# Tuning a minibinder against an Acinetobacter Knr4/Smi1-like protein

The target is a Knr4/Smi1-like domain-containing protein from Acinetobacter.

Target sequence: MISNQWNWSDFGLVGDNSGISFEEIEQIESILDIKFPTSYKDLVHYANPAYIEIGCFDYDLDNEGSISDFFPLTISYDHDSVLWHSTNNEHVPKDMVPFARDAGDFLICFDYRESKLKPKIIFLDPFSQDLWIVSDDFENFLKILHA

Starting binder: NNLILNEDEKKLFQEAADLLIKIRALRYSKIKGIFNSPEYQKLAKRLKEIRGILASKGFILNERLYEIIEQ

A model of the two together, with the target as the first chain:
């Protein structure tokens, strides 16, 4: 069912079907004591990291951001991994899990502050600690991406 | 811990800091289509390349890049 919902090319996402196993995803969820959204797990299972050519999003009335990179989701604590940024990046607040960045090094995060199961999507300035809610969940985040 | 950079690494680090300043200026410019522009994409691509080179040498630049720009 979940894989039948996704034609990743409709979202501008490119991969080669050689992503992370669901077993490794579960290990990372246990380490972080959270659940990733099903749509995100499907994406990283498809491609890890996925590449997006054009992925702009609005995050308030006058401002736009753009996805530069998705971080790889791996069990290792390699720098620039989801796990590294969630556990070793001192500029990331607790209960936030960065999964991508823009080219100017703002972070795009799952926000687990209200739920370990249903995170919102936020855009974080790691310098100022300002943050903006971009969307209510990852599926909607993918749907709002534009050129 | 003192990071000791050779001359090539110092040049790459300075270039990354300069790129970040330019990228942030473009993001705040509010120019329509700026993220699809060749100028923005060239800067973003080069910064990503430098980040990878320095990471392969054991340098972590995420939050530390911000510290250097502020100096």
């Amino acid at each position: 069912m979940i894989s039948n919902q996704w034609n990743w090319s409709d979202f501008g996402l490119v991969g080669d079907n050689s992503g992370i196993s669901f077993e490794e995803i579960e290990q990372i969820e246990s380490i972080l004591d959270i659940k990733f959204p099903t749509s995100y797990k499907d994406l990283v299972h498809y491609a890890n990291p996925a590449y997006i050519e054009i992925g702009c999003f609005d995050y308030d009335l006058d401002n736009e951001g753009s996805i530069s990179d998705f971080f790889p989701l791996t069990i290792s604590y390699d720098h620039d991994s989801v796990l590294w940024h969630s556990t070793n990046n001192e500029h990331v607040p607790k209960d936030m899990v960065p999964f991508a960045r823009d080219a100017g090094d703002f972070l795009i995060c799952f926000d687990y502050r209200e739920s370990k199961l249903k995170p919102k999507i936020i855009f974080l300035d790691p310098f100022s600690q300002d943050l903006w809610i971009v969307s209510d969940d990852f599926e909607n985040f993918l749907k709002i991406l534009h050129a | 811990n003192n990071l000791i950079l050779n001359e090539d690494e110092k040049k790459l680090f300075q270039e990354a800091a300069d790129l970040l300043i330019k990228i942030r200026a473009l993001r705040y410019s509010k120019i329509k289509g700026i993220f699809n522009s060749p100028e923005y994409q060239k800067l973003a691509k080069r910064l990503k390349e430098i980040r990878g080179i320095l990471a392969s040498k054991g340098f972590i630049l995420n939050e530390r890049l911000y510290e250097i720009i502020e100096q």

Every structure here is a prediction, and every verdict on binding is computed from those structures rather than measured.

## Helix 3 and the target's H85

Q: What does the binder substitution N62T do near the start of helix 3?

A: The variant ranks higher and becomes the best design so far. N62 hydrogen-bonds to the target's D80, H85 and R101, while threonine simply rests against H85 in this model. Elsewhere, binder R24 gains a salt bridge to target D125, and binder Y66 trades a hydrogen bond with the target's D105 backbone for one with N89. The benefit may come from these wider adjustments.

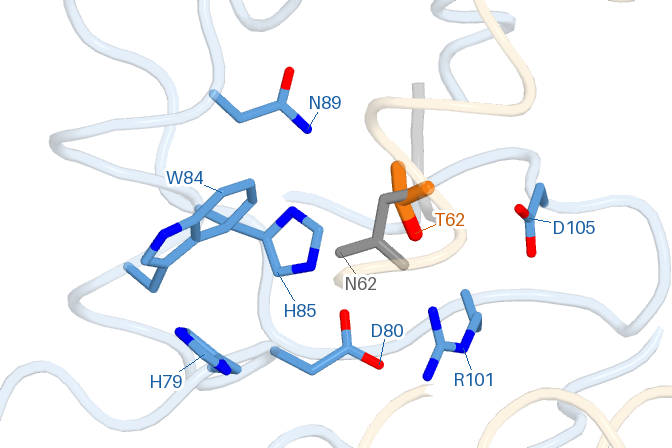
N62T near target D80, H85 and R101, with the old side chain in gray, the new one in orange and target residues in blue. Each close-up shows one of several predicted models, with close polar atoms joined by dashes; the text goes by what most predictions agree on, which may be fewer bonds.

## Around the target's D105

Q: How does the binder fare with I23F in helix 1 and R51Q in helix 2?

A: Predicted binding is weaker, so neither is kept. The pose shifts, and F23 lies against target G104 where I23 met A103. Glutamine hydrogen-bonds to the target's S68 and D105 and the backbone of D102 and A103, but cannot replace arginine's salt bridge to D105. Either the lost charge or the bulkier ring could be responsible.

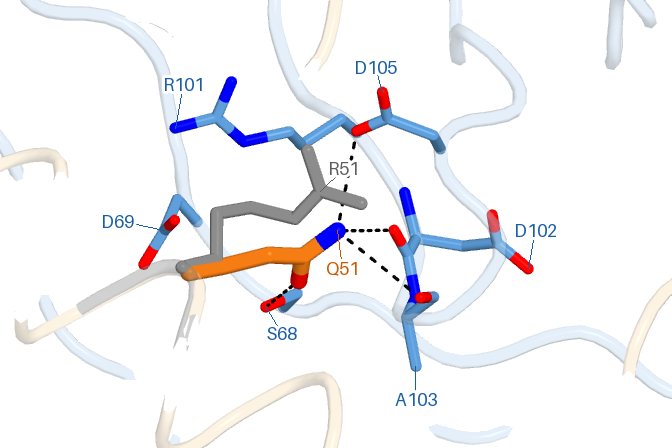
R51Q among target S68, D102, A103 and D105, with the old binder laid onto the new pose.

Q: What about L20A in helix 1 together with Y66R in helix 3?

A: This variant ranks lower and is set aside. Beforehand, L20 covers target G104 and D105, while Y66 sits among the target's N89, H91, P126 and F127. The variant cannot be placed reliably, so its contacts are unknown. Shrinking the leucine and exchanging an aromatic ring for a flexible, charged chain could each cost packing.

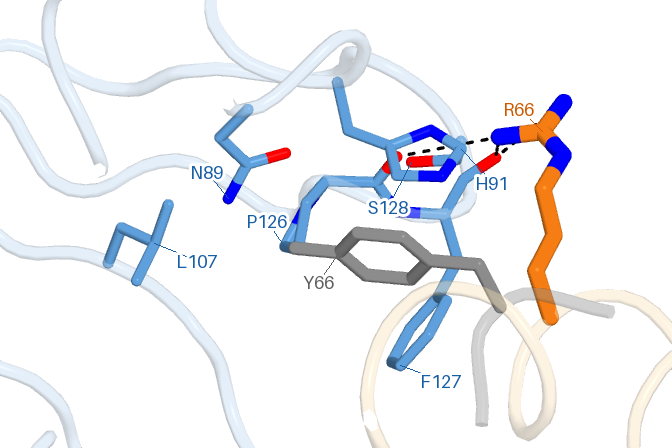
Y66R beside target N89, H91, P126 and F127.

## The binder's loops and their neighbours

Q: What happens with I60L in the loop before helix 3, plus T62K?

A: The pair is predicted to destabilize the complex and is dropped. Leucine keeps isoleucine's contact with target H79 but not with W84. Lysine still meets target H85 and adds a salt bridge to D80, yet it also brings a positive charge close to the target's R101. That repulsion may offset the new bridge, though the two substitutions are not separated here.

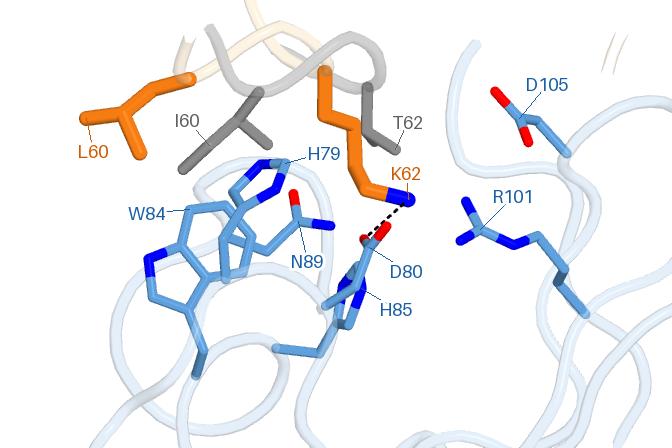
T62K and I60L near target H79, D80, W84, H85 and R101.

Q: Does N36M, in the loop after helix 1, make a difference?

A: The ranking is about the same, and N36 stays. Methionine lies against target I54 just as asparagine does, so a more hydrophobic side chain brings no evident benefit on its own.

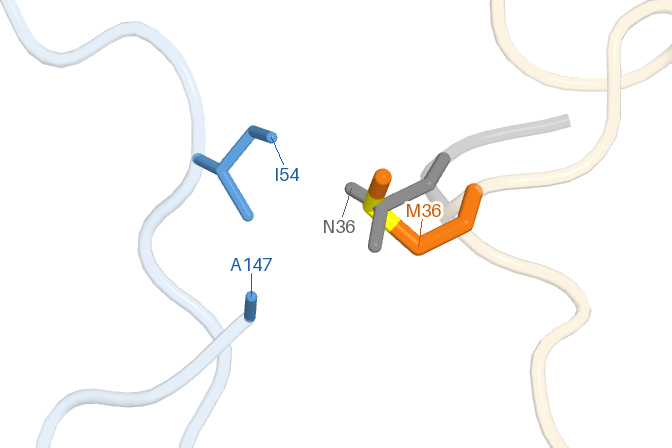
N36M beside target I54 and A147.

Q: And N36E at the same position?

A: Predicted binding is far weaker, and N36 stays again. Where asparagine gives a contact with target I54, glutamate yields no dependable model of the complex. Since neutral asparagine and methionine are both accepted, a plausible cause is the cost of placing a negative charge beside this nonpolar spot.

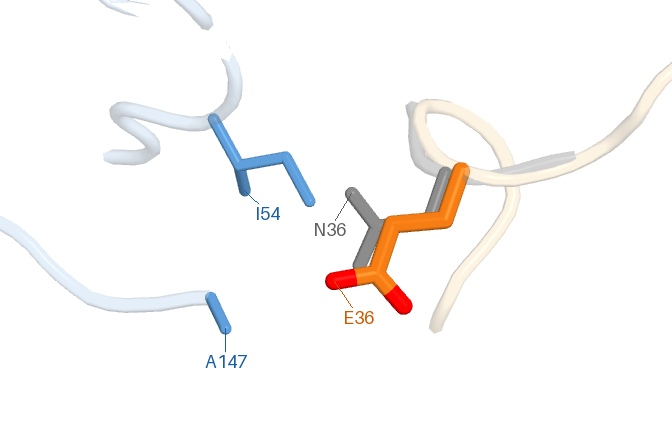
N36E near target I54 and A147, with the variant laid onto the earlier design's pose.

## Along the target's D102 to F106 stretch

Q: What comes of L47W in helix 2?

A: It is inferior by the score, so L47 remains. Leucine only grazes target A103, whereas tryptophan spreads over A103, G104 and D105, hydrogen-bonding to D105 and the A103 backbone. However, binder L20 loses target D105, and binder I23 loses target A103. The large ring seems to make its contacts at its neighbours' expense.

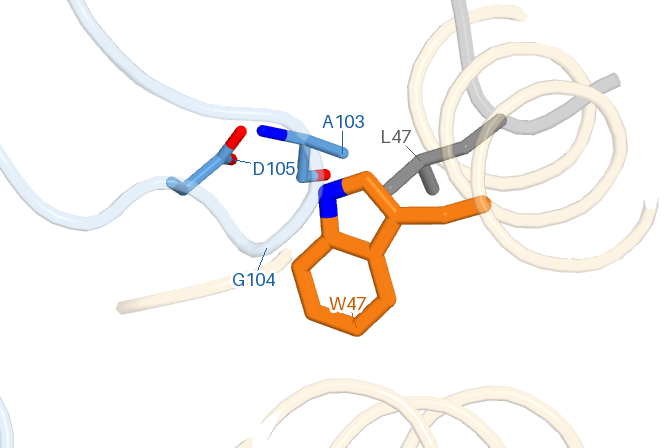
L47W against target A103, G104 and D105.

Q: How do R27I in helix 1 and N36H in the following loop fare together?

A: They are predicted to stabilize the complex, and both join T62 in the best design so far. Isoleucine gives up arginine's salt bridge to target D102 but stays against F106, a natural partner for a hydrophobic side chain. Histidine keeps the contact with target I54 and reaches A147 as well. Either substitution, or both, could supply the gain.

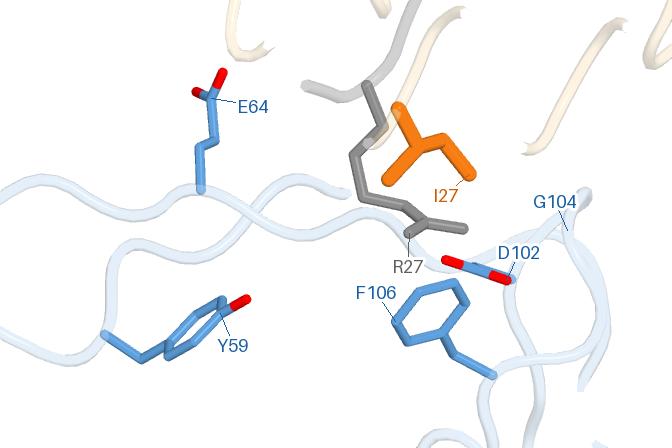
R27I near target D102 and F106.

## Around the target's H79 and H91

Q: What is the effect of Y40M in helix 2 combined with I60Y?

A: Predicted binding hardly changes, and neither is carried forward. Methionine only brushes target A103, which Y40 sits against. In the best design so far, I60 touches the target's H79, D80 and W84, while tyrosine meets H79 alone. Unless opposing effects cancel, the lost packing appears to matter little.

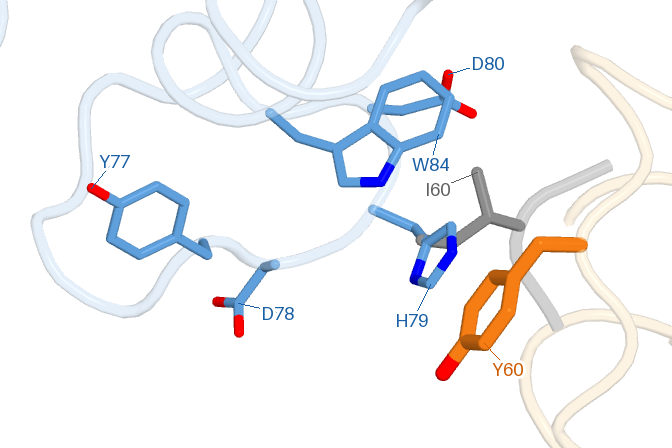
I60Y beside target H79, D80 and W84.

Q: What if Q14E in helix 1 is paired with E70R in helix 3?

A: The variant ranks about level and is not adopted. Position 14 has no consistent contact with the target in either form. Arginine stays against target H91 but loses glutamate's hydrogen bond to it, and binder I27 slips off target F106. A negative charge at position 70 does not look essential.

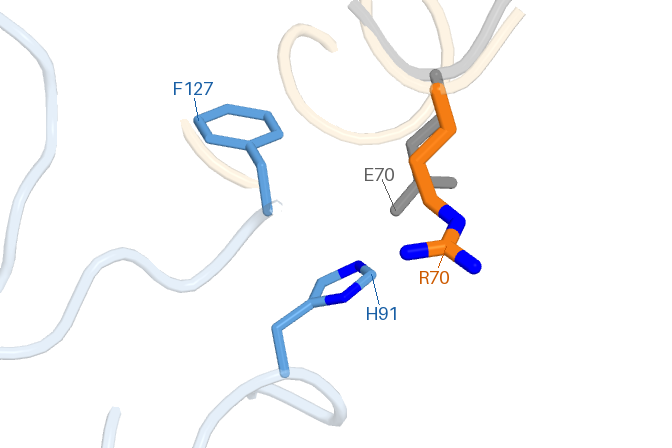
E70R near target H91 and F127.

Q: What does trimming the loop side chain with I60A do?

A: The score is essentially unchanged, so the best design so far stands. Alanine keeps target H79 while letting go of D80 and W84. Binder T62 also loses a hydrogen bond to target R101 that it makes in the best design so far. Bulk at position 60 seems dispensable.

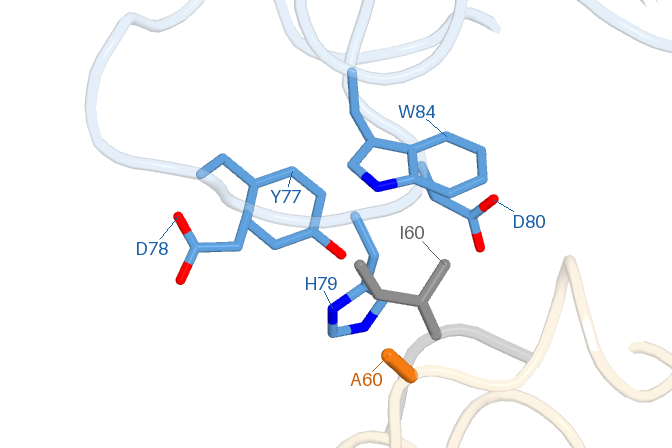
I60A beside target H79, D80 and W84.

## Helix 1 and the loop before helix 3

Q: How does Y28R in helix 1 compare?

A: It ranks about the same, and Y28 is retained. Tyrosine leans on target F106 and hydrogen-bonds to D125, whereas arginine finds no lasting partner. Binder I27 also loses target F106. The contacts do not explain why these losses cost so little.

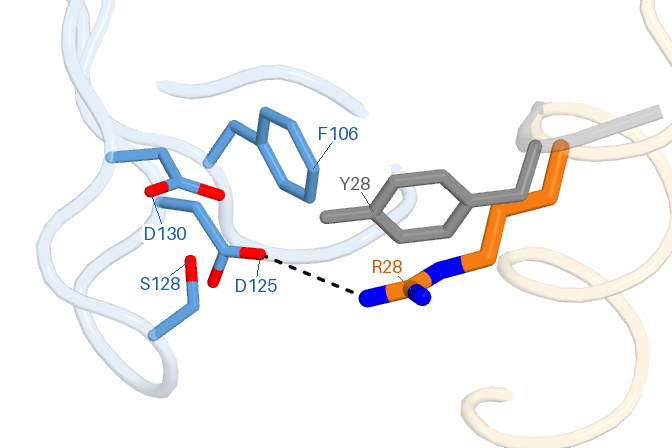
Y28R near target F106, D125 and D130.

Q: Where does I60V land?

A: Predicted binding holds steady, and the substitution is not taken up. Valine touches target H79 without isoleucine's reach to D80 and W84. This matches alanine's behaviour and supports reading position 60 as tolerant.

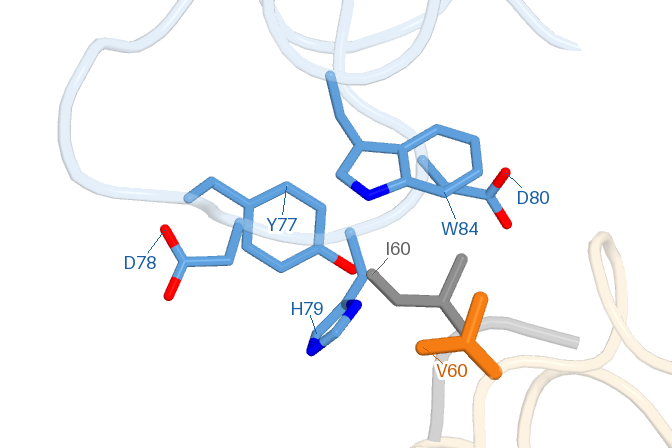
I60V beside target H79, D80 and W84.

Q: What follows from L20W in helix 1 with Y66F in helix 3?

A: The variant ranks lower and is discarded. Tryptophan keeps target F127 and hydrogen-bonds to D105, but loses leucine's packing on G104 and D105. Phenylalanine lacks the hydroxyl that lets tyrosine bond to target N89, and it no longer holds on to H91, P126 or F127 either. Both changes are plausible causes.

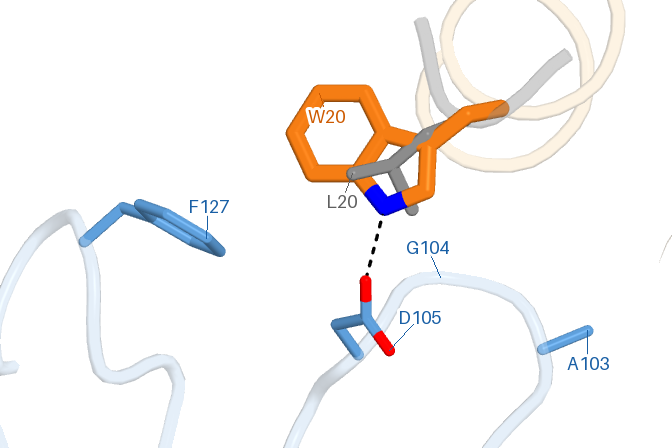
L20W near target G104, D105 and F127.

Q: What about R24H in helix 1 alongside the loop substitution H36V?

A: This pair is far inferior by the score, so R24 and H36 stay. Histidine at 24 preserves the contacts with target G104 and F127, but being shorter and mostly neutral, it loses the salt bridge to D125. Valine keeps target I54 and loses A147. Binder Y28 also loses its hydrogen bond to target D125, and binder L20 and I27 give up some packing. A loosened helix 1 may explain the drop, although H36V could contribute.

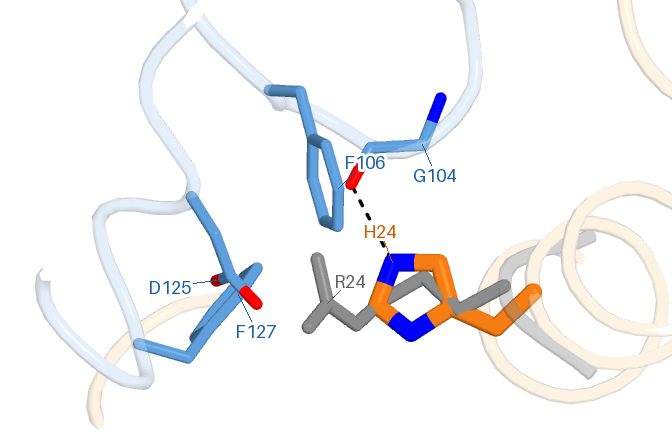
R24H among target G104, F106, D125 and F127.

Q: What happens when I60A is combined with L61V at the start of helix 3?

A: Predicted binding is far stronger, and both enter the best design so far. Alanine again keeps only target H79, and neither leucine nor valine at 61 makes a steady contact with the target. Because I60A alone is neutral in the same design, the gain points to L61V, by itself or in concert with A60.

Binder E70 gains contact with target F127, while binder Y40, T62 and Y66 each lose some packing, so the contacts do not account for so large a gain. Valine may alter how the loop and helix 3 sit.

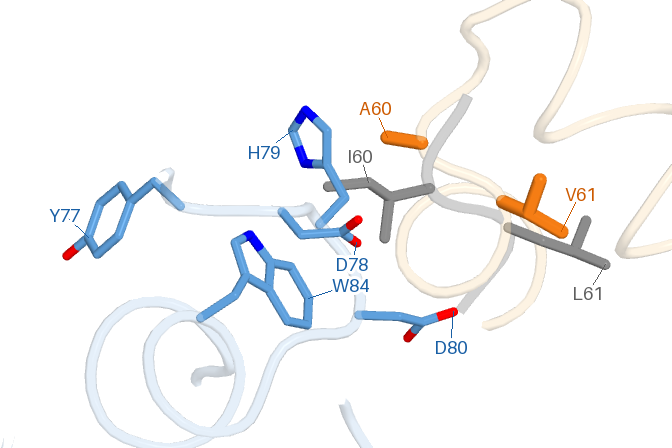
I60A and L61V near target H79, D80 and W84.

## The target's E64 to S66 strand

Q: How does the binder respond to Y28F in helix 1 and F35E in the following loop?

A: The ranking barely moves, and neither is kept. F28 stays against target F106 but has no hydroxyl to bond with D125. F35 covers the target's C56, E64, G65 and S66, while glutamate touches only E64 and S66 and sits near the like charge of E64. Gains elsewhere may compensate, including a hydrogen bond from the binder's V61 backbone to target H79.

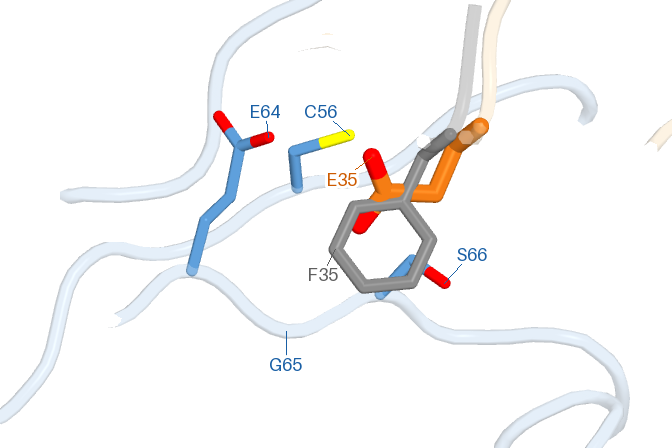
F35E against target C56, E64, G65 and S66.

## The whole interface

The best design overall carries R27I, N36H, I60A, L61V and N62T. It ranks far higher than the starting binder, and its interface is predicted with confidence.

Final binder: NNLILNEDEKKLFQEAADLLIKIRALIYSKIKGIFHSPEYQKLAKRLKEIRGILASKGFAVTERLYEIIEQ

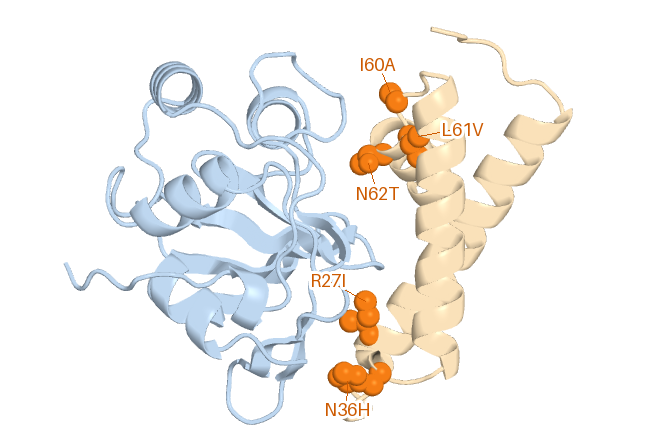
The final complex, with the target in pale blue, the binder in pale orange and side chains that differ from the start as orange spheres.

At the centre, the predictions favor medium-sized hydrophobic side chains, the binder's L20 and I23, over the target's A103 to D105. Arginines accompany them, with R24 paired to target D125 and R51 to target D105. The binder's I27 and Y28 cover target F106, though position 28 accepts other side chains.

On helix 3, the favored residues are a small, polar threonine at 62, which in the final model hydrogen-bonds to target D80 and R101, and a tyrosine at 66 against target H91, P126 and F127. Valine is preferred at 61, at least beside A60, despite having no steady target contact. At 36, histidine reaches target I54 and A147 and is favored in combination with I27. Position 60 tolerates a range of sizes.

The predictions argue most directly against glutamate at 36 and tryptophan at 47. On the less certain evidence of paired substitutions, they also disfavor large aromatic rings at 20 or 23, alanine at 20, valine at 36, lysine at 62, and replacing the binder's R24, R51 or Y66.